The target is a fibronectin-binding protein from Maritimibacter sp., possibly just one domain of it.

Target sequence: MSRLFPALAFLLLATTYATAQSLAGQYDVWGRNLDGAAYEGTAEVRDDGRNVTIFWNTTAGVYSGTGARDGNLLLIDWGADYMVVYTVMDDGELHGTWADGYALDRLSPR

Starting nanobody, numbered sequentially along the chain: QVQLVESGGGLVQAGGSLRLSCAASGSISGLGNSGWYRQAPGKQRELVAAIYNDGTINYADSVKGRFTLSRDNAKNTVYLQMNSLKPEDTAVYYCNVNPGGSYWGQGTQVTVSS

Modelled complex:
Amino acid sequence: MSRLFPALAFLLLATTYATAQSLAGQYDVWGRNLDGAAYEGTAEVRDDGRNVTIFWNTTAGVYSGTGARDGNLLLIDWGADYMVVYTVMDDGELHGTWADGYALDRLSPR
Amino acid sequence: QVQLVESGGGLVQAGGSLRLSCAASGSISGLGNSGWYRQAPGKQRELVAAIYNDGTINYADSVKGRFTLSRDNAKNTVYLQMNSLKPEDTAVYYCNVNPGGSYWGQGTQVTVSS
């Protein structure tokens, strides 16, 4: 009897990944560092359905990160102590925070 | 500590070529994401070319087809080959490397005369 519930939970996780729309494309970047300094630039997002990779090229330098999407949440490991956490907006923008929520990063589809 | 040595700048006639080098030394296990920026007088600093950890390369539209970015990981060096140079390419060129912190070179002048 209890073995039916684990299989159902697994199926629900599989269906959430199947509904994701591709984030791939070119983006304009706007952001704020911890000290409040603004930065801007462009980013390329690659999305193969399992992994999302972001290449930022901004006035603050060049960076990359890899992560995964879970519904409208995108978690990107870019090599720092804290991930960049994006919300995927209905209009295709990615609204994010980094540095444990104290810094901002927004990606707008070009 | 990481030190950057930029070289290869100078004065060149339009249509000419230059090769910029940026060698990193010190407490470094690799370059990380790297690139070249440039700043002309009275303008904001802009990206010229970036090379990422996975080997992906991105170029500014104004330099595509004329500039080639490469790196030699064994020498911890990033290169910018600049061909078909135009007066509009005149700027101070800066190297950026990100091995676990962001480091910038002191800049090297490129001057393209008509």

The structures and binding effects described here are all computed, and none has been measured.

## Trial 1: Y52R

How would we characterise the effect of Y52R on binding? Very unfavourable: predicted binding suffers badly. Y52, in the binder's CDR2, rests against the target's F55 and Y63, and with arginine there no reliable bound arrangement emerges. A flexible, charged chain is probably a poor substitute for a flat ring among aromatic neighbours. The starting nanobody remains the working design.

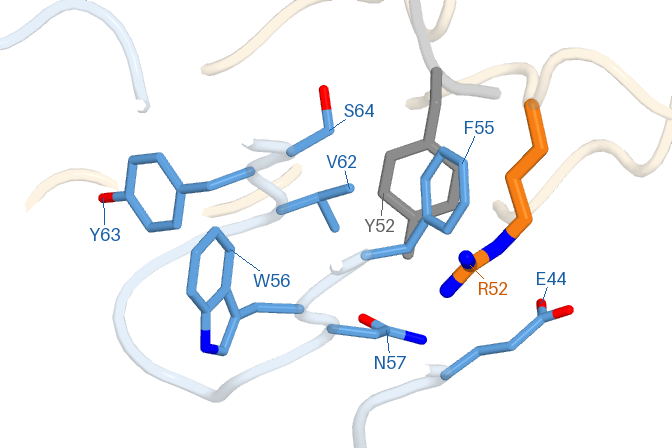
Y52R near the target's F55 and Y63, with the old side chain gray, the new one orange and target residues blue. The close-ups each come from a single predicted structure, whose polar contacts are dashed; the text follows the consensus of the predictions, so the two can differ.

## Trial 2: A50L

Can the A50L variant out-bind the working design? No, it is predicted to fall far short. The methyl group of A50, in CDR2, lies against the target's V62, whereas the leucine variant cannot be placed with any certainty. Leucine suits a valine partner chemically, so the likely obstacle is lack of room.

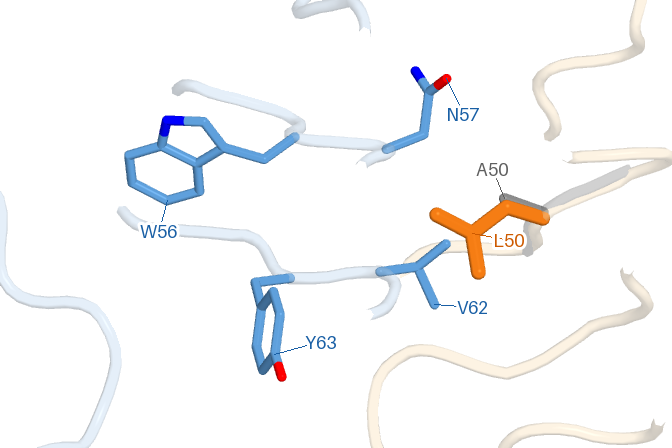
A50L laid onto the earlier design's pose, near the target's V62.

## Trial 3: Y52I

What is the predicted effect of Y52I on binding? Negative, and strongly so. Isoleucine keeps this CDR2 position hydrophobic, yet the complex becomes uncertain, as it does with arginine. Together, the two mutations suggest that the target's F55 and Y63 need the breadth and reach of the tyrosine ring.

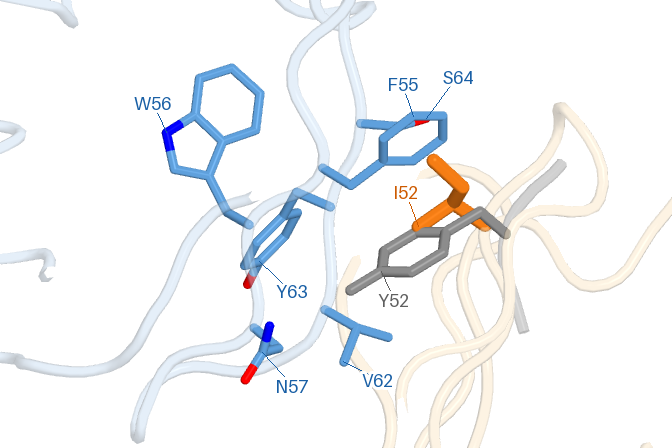
Y52I laid onto the earlier design's pose, near the target's F55 and Y63.

## Trial 4: S34P

Might S34P make this a weaker binder? Yes, a much weaker one, by prediction. S34, in CDR1, only grazes the target's V62, so its contacts hardly explain why the proline variant has no dependable fit. Proline restricts the backbone and removes an amide hydrogen, which may distort the stretch carrying the binder's N33.

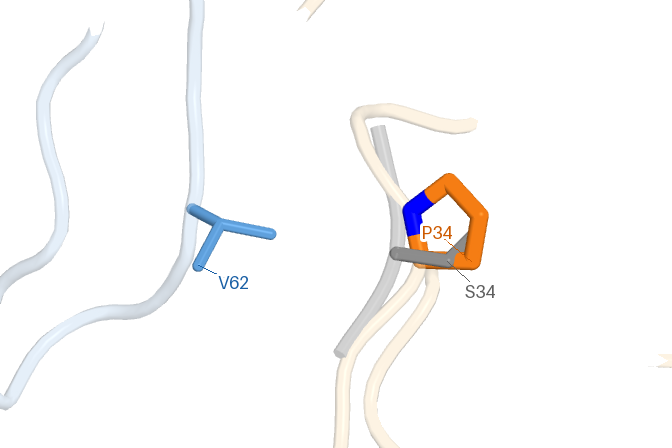
S34P laid onto the earlier design's pose, near the target's V62.

## Trial 5: N96A

Could we order N96A without worrying about losing binding? No, binding is expected to drop, though less steeply than in the earlier trials. N96, in CDR3, forms a hydrogen bond with the backbone of the target's V62. Alanine's side chain cannot do that, which plausibly explains why the variant's position on the target is left in doubt.

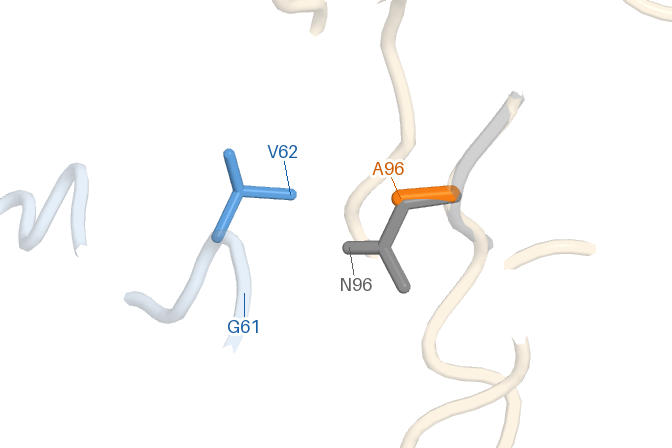
N96A beside the target's G61 and V62.

## Trial 6: D54Y

Is D54Y predicted to strengthen or weaken binding? To weaken it greatly. D54, in CDR2, makes a salt bridge with the target's R46 and leans on its F55. Tyrosine removes the negative charge and adds a bulky ring, and no convincing complex results. Either change could be responsible.

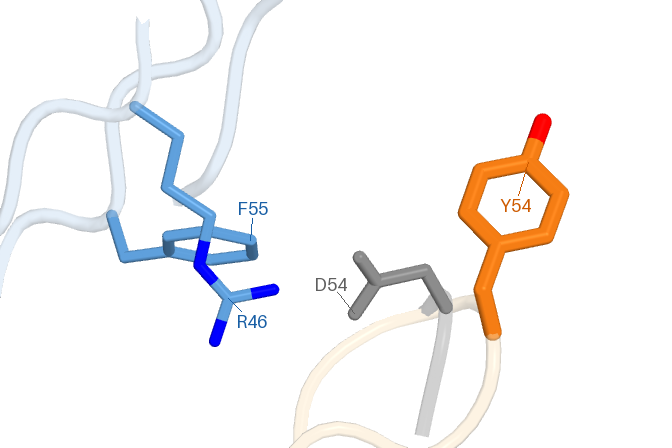
D54Y beside the target's R46 and F55.

## Trial 7: T56Q

How should we describe the effect of T56Q? Unfavourable: predicted binding suffers severely. The binder's T56, in CDR2, hydrogen-bonds to the target's R46 and sits against both R46 and F55. Glutamine can also form hydrogen bonds, yet this variant finds no dependable position. Its flexible chain may give those residues a less well-defined surface to rest on.

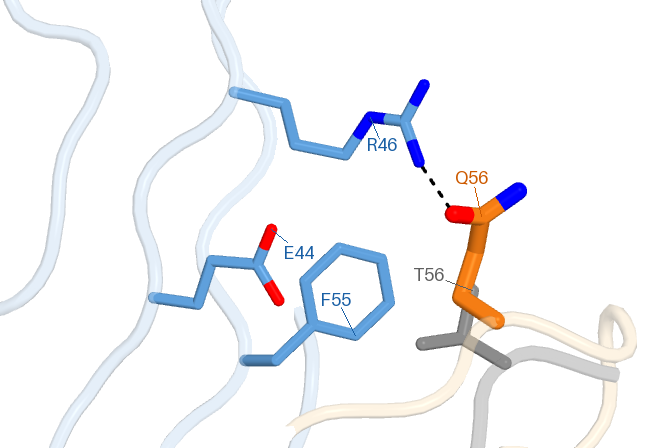
T56Q beside the target's E44, R46 and F55.

## Trial 8: A50T

Can A50T beat the working design? No, its predicted binding falls a long way short. Threonine is smaller than leucine, but it too leaves the complex unresolved. It brings a branch and a hydroxyl to where CDR2's alanine meets the target's V62. Both results point to a tight space suited to a very small side chain.

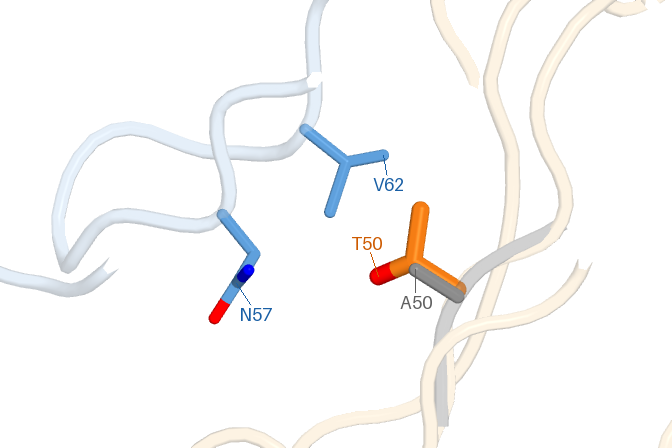
A50T laid onto the earlier design's pose, near the target's N57 and V62.

## Trial 9: N33M

What does N33M do to predicted binding? Negative is the word, and the loss is large. N33, in CDR1, lies along the target's V62 and Y63 and hydrogen-bonds to its S64. With methionine, no trustworthy arrangement is found. The longer, nonpolar chain probably gives up that bond while crowding the target's strand.

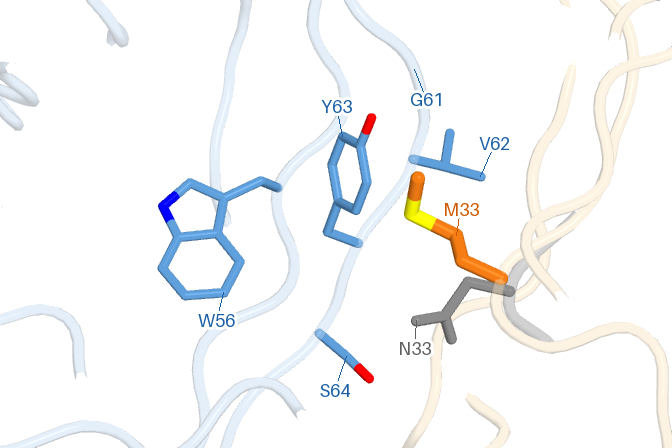
N33M laid onto the earlier design's pose, near the target's V62, Y63 and S64.

## Trial 10: T56Y

Does T56Y make this a weaker binder? Not weaker; it is predicted to be stronger, in fact. The tyrosine in CDR2 keeps threonine's contact with the target's R46 and F55. It gives up the hydrogen bond to R46, but reaches the target's E44, touching it and hydrogen-bonding to it. Given the glutamine result, the benefit seems to come from a rigid ring with a polar tip, beyond length alone. T56Y joins the working design.

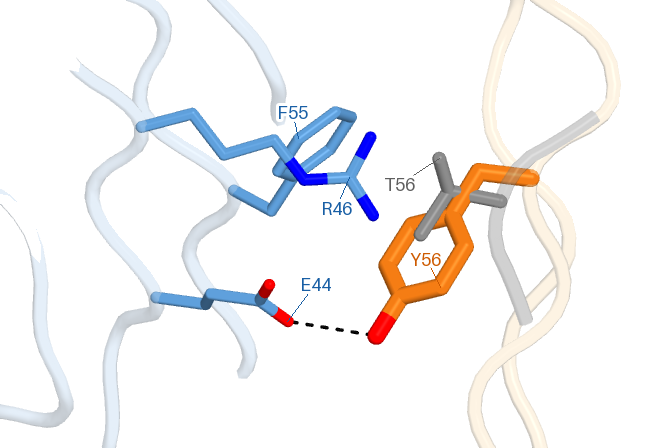
T56Y beside the target's E44, R46 and F55.

## Trial 11: G35W

Is G35W safe to order without fear of losing binding? No, binding is expected to fall sharply. G35, at the end of CDR1, makes only glancing contact with the target's V62, and the tryptophan variant has no settled fit. Glycine's lack of a side chain may be what lets the target come so close.

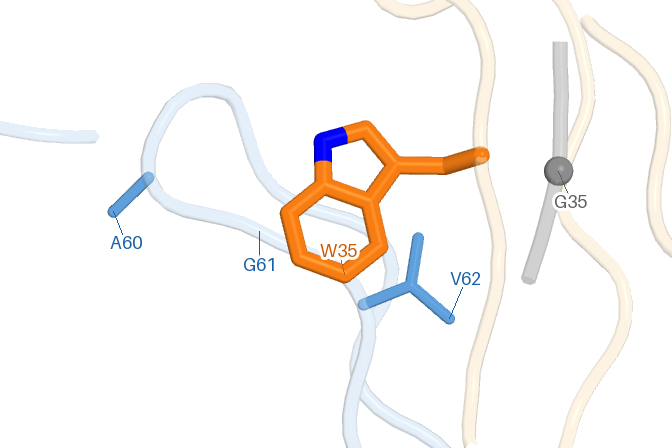
G35W beside the target's A60, G61 and V62.

## Trial 12: S102L

Should we expect S102L to strengthen or weaken binding? The prediction is a large weakening. In the working design, S102 of CDR3 hydrogen-bonds to the target's Y63 and to the backbone of its A60. Leucine is bulkier and has no hydroxyl, which probably explains why no reliable complex is found.

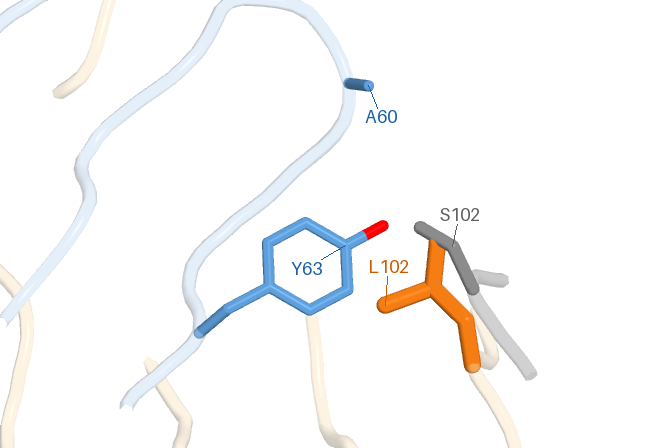
S102L beside the target's A60 and Y63.

## Trial 13: N33D

How would we characterise the effect of N33D? Favourable: predicted binding improves. Aspartate keeps asparagine's contacts from CDR1 to the target's V62 and Y63, and its hydrogen bond to S64. It now also nestles against S64 and bonds to that residue's backbone. Elsewhere, the binder's Y52 gains contact with S64, while its framework Y37 stops resting on the target's T58.

Aspartate has nearly the shape of asparagine, but both its side-chain oxygens accept hydrogen bonds, which likely suits the serine's hydroxyl and backbone amide. N33D is carried forward alongside T56Y.

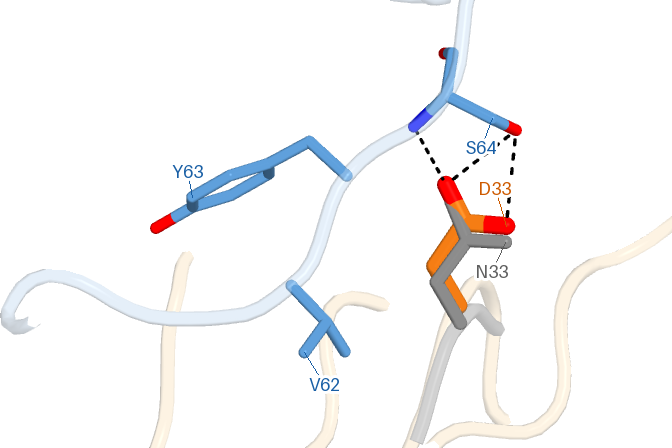
N33D beside the target's V62, Y63 and S64.

## Trial 14: N58L

Can the N58L variant out-bind the working design? Yes, it is predicted to. This CDR2 position only brushes the target's N57, whether it holds asparagine or leucine. The new contact lies elsewhere, as the binder's S102 settles against the target's Y63. The local contacts do not explain the gain, which may reflect a small shift in how the binder sits. The working design now carries N33D+T56Y+N58L.

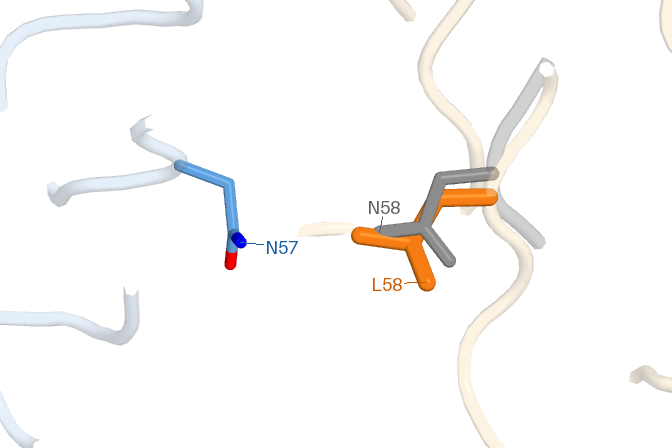
N58L beside the target's N57.

## Trial 15: D33F

What verdict sums up the predicted effect of D33F? Negative, by a wide margin. Aspartate in CDR1 fits against the target's V62, Y63 and S64, bonding to both the side chain and backbone of S64. Phenylalanine cannot supply those bonds, and its placement is unresolved. Like methionine, it suggests that this position needs a short, polar residue.

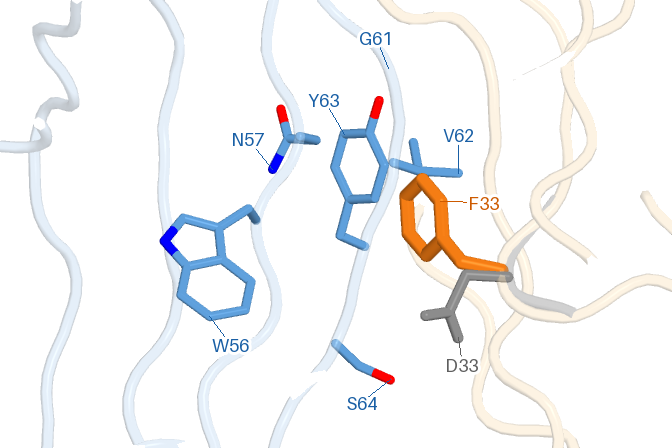
D33F laid onto the earlier design's pose, near the target's V62, Y63 and S64.

## Trial 16: G35L

Would G35L leave us with a weaker binder? Yes, a far weaker one in the model. Leucine replaces the CDR1 glycine that skims the target's V62, and as with tryptophan, no credible complex emerges. There may be no room for a large side chain, or the binder may need glycine's backbone freedom.

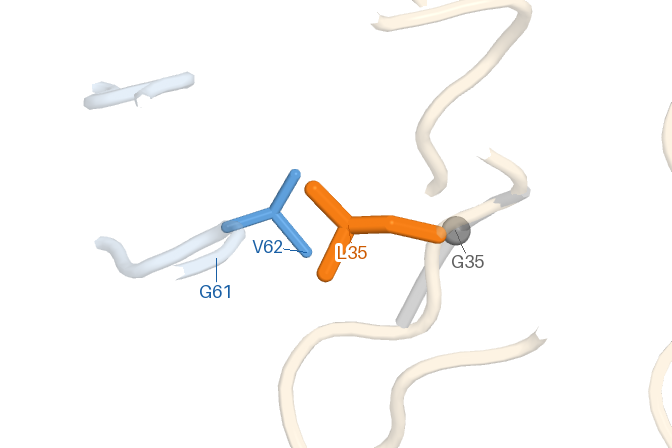
G35L laid onto the earlier design's pose, near the target's G61 and V62.

## What this target wants

The best design overall is N33D+T56Y+N58L, with a confidently modelled interface and much better predicted binding than the starting nanobody.

Its sequence is: QVQLVESGGGLVQAGGSLRLSCAASGSISGLGDSGWYRQAPGKQRELVAAIYNDGYILYADSVKGRFTLSRDNAKNTVYLQMNSLKPEDTAVYYCNVNPGGSYWGQGTQVTVSS

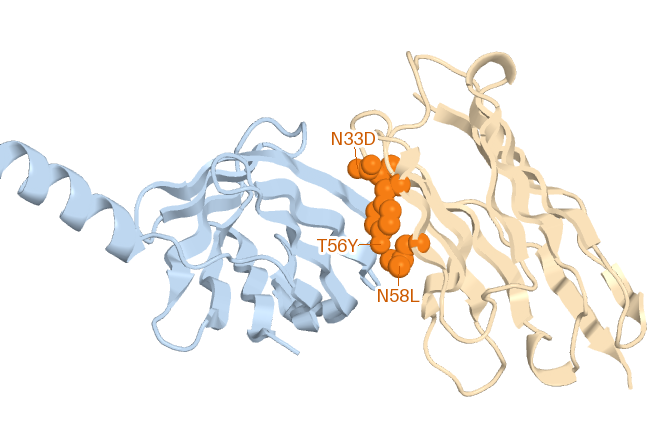
The whole final complex, with the target pale blue, the binder pale orange and the side chains that differ from the start as orange spheres.

The predictions favor polar side chains that meet the target's exposed backbone from T58 to S64. The binder's Y37 bonds to the backbone of the target's T58, G61 and V62, its R45 to that of T59, and its N96 and N98 to that of V62. They also favor aspartate at binder position 33, facing the target's S64, and serine at 102, facing its Y63. The framework's L47 and W104 rest on the target's N57 and G61, respectively. Of these positions, only 33, 96 and 102 are varied here, so the importance of the others is inferred from their contacts.

Around the target's F55, the predictions favor tyrosines at binder positions 52 and 56, the first also meeting the target's Y63 and the second reaching its E44 and R46. Aspartate is preferred to tyrosine at binder position 54, although the final model keeps its contact with F55 without the salt bridge to R46. Leucine is favored over asparagine at binder position 58, for reasons that remain unclear.

Near the target's V62, the predictions favor keeping the binder's G35 and A50 small. They argue against proline at 34, replacing either CDR2 tyrosine with the non-aromatic residues tried, and exchanging the hydrogen-bonding side chains at 33, 96 or 102 for nonpolar ones.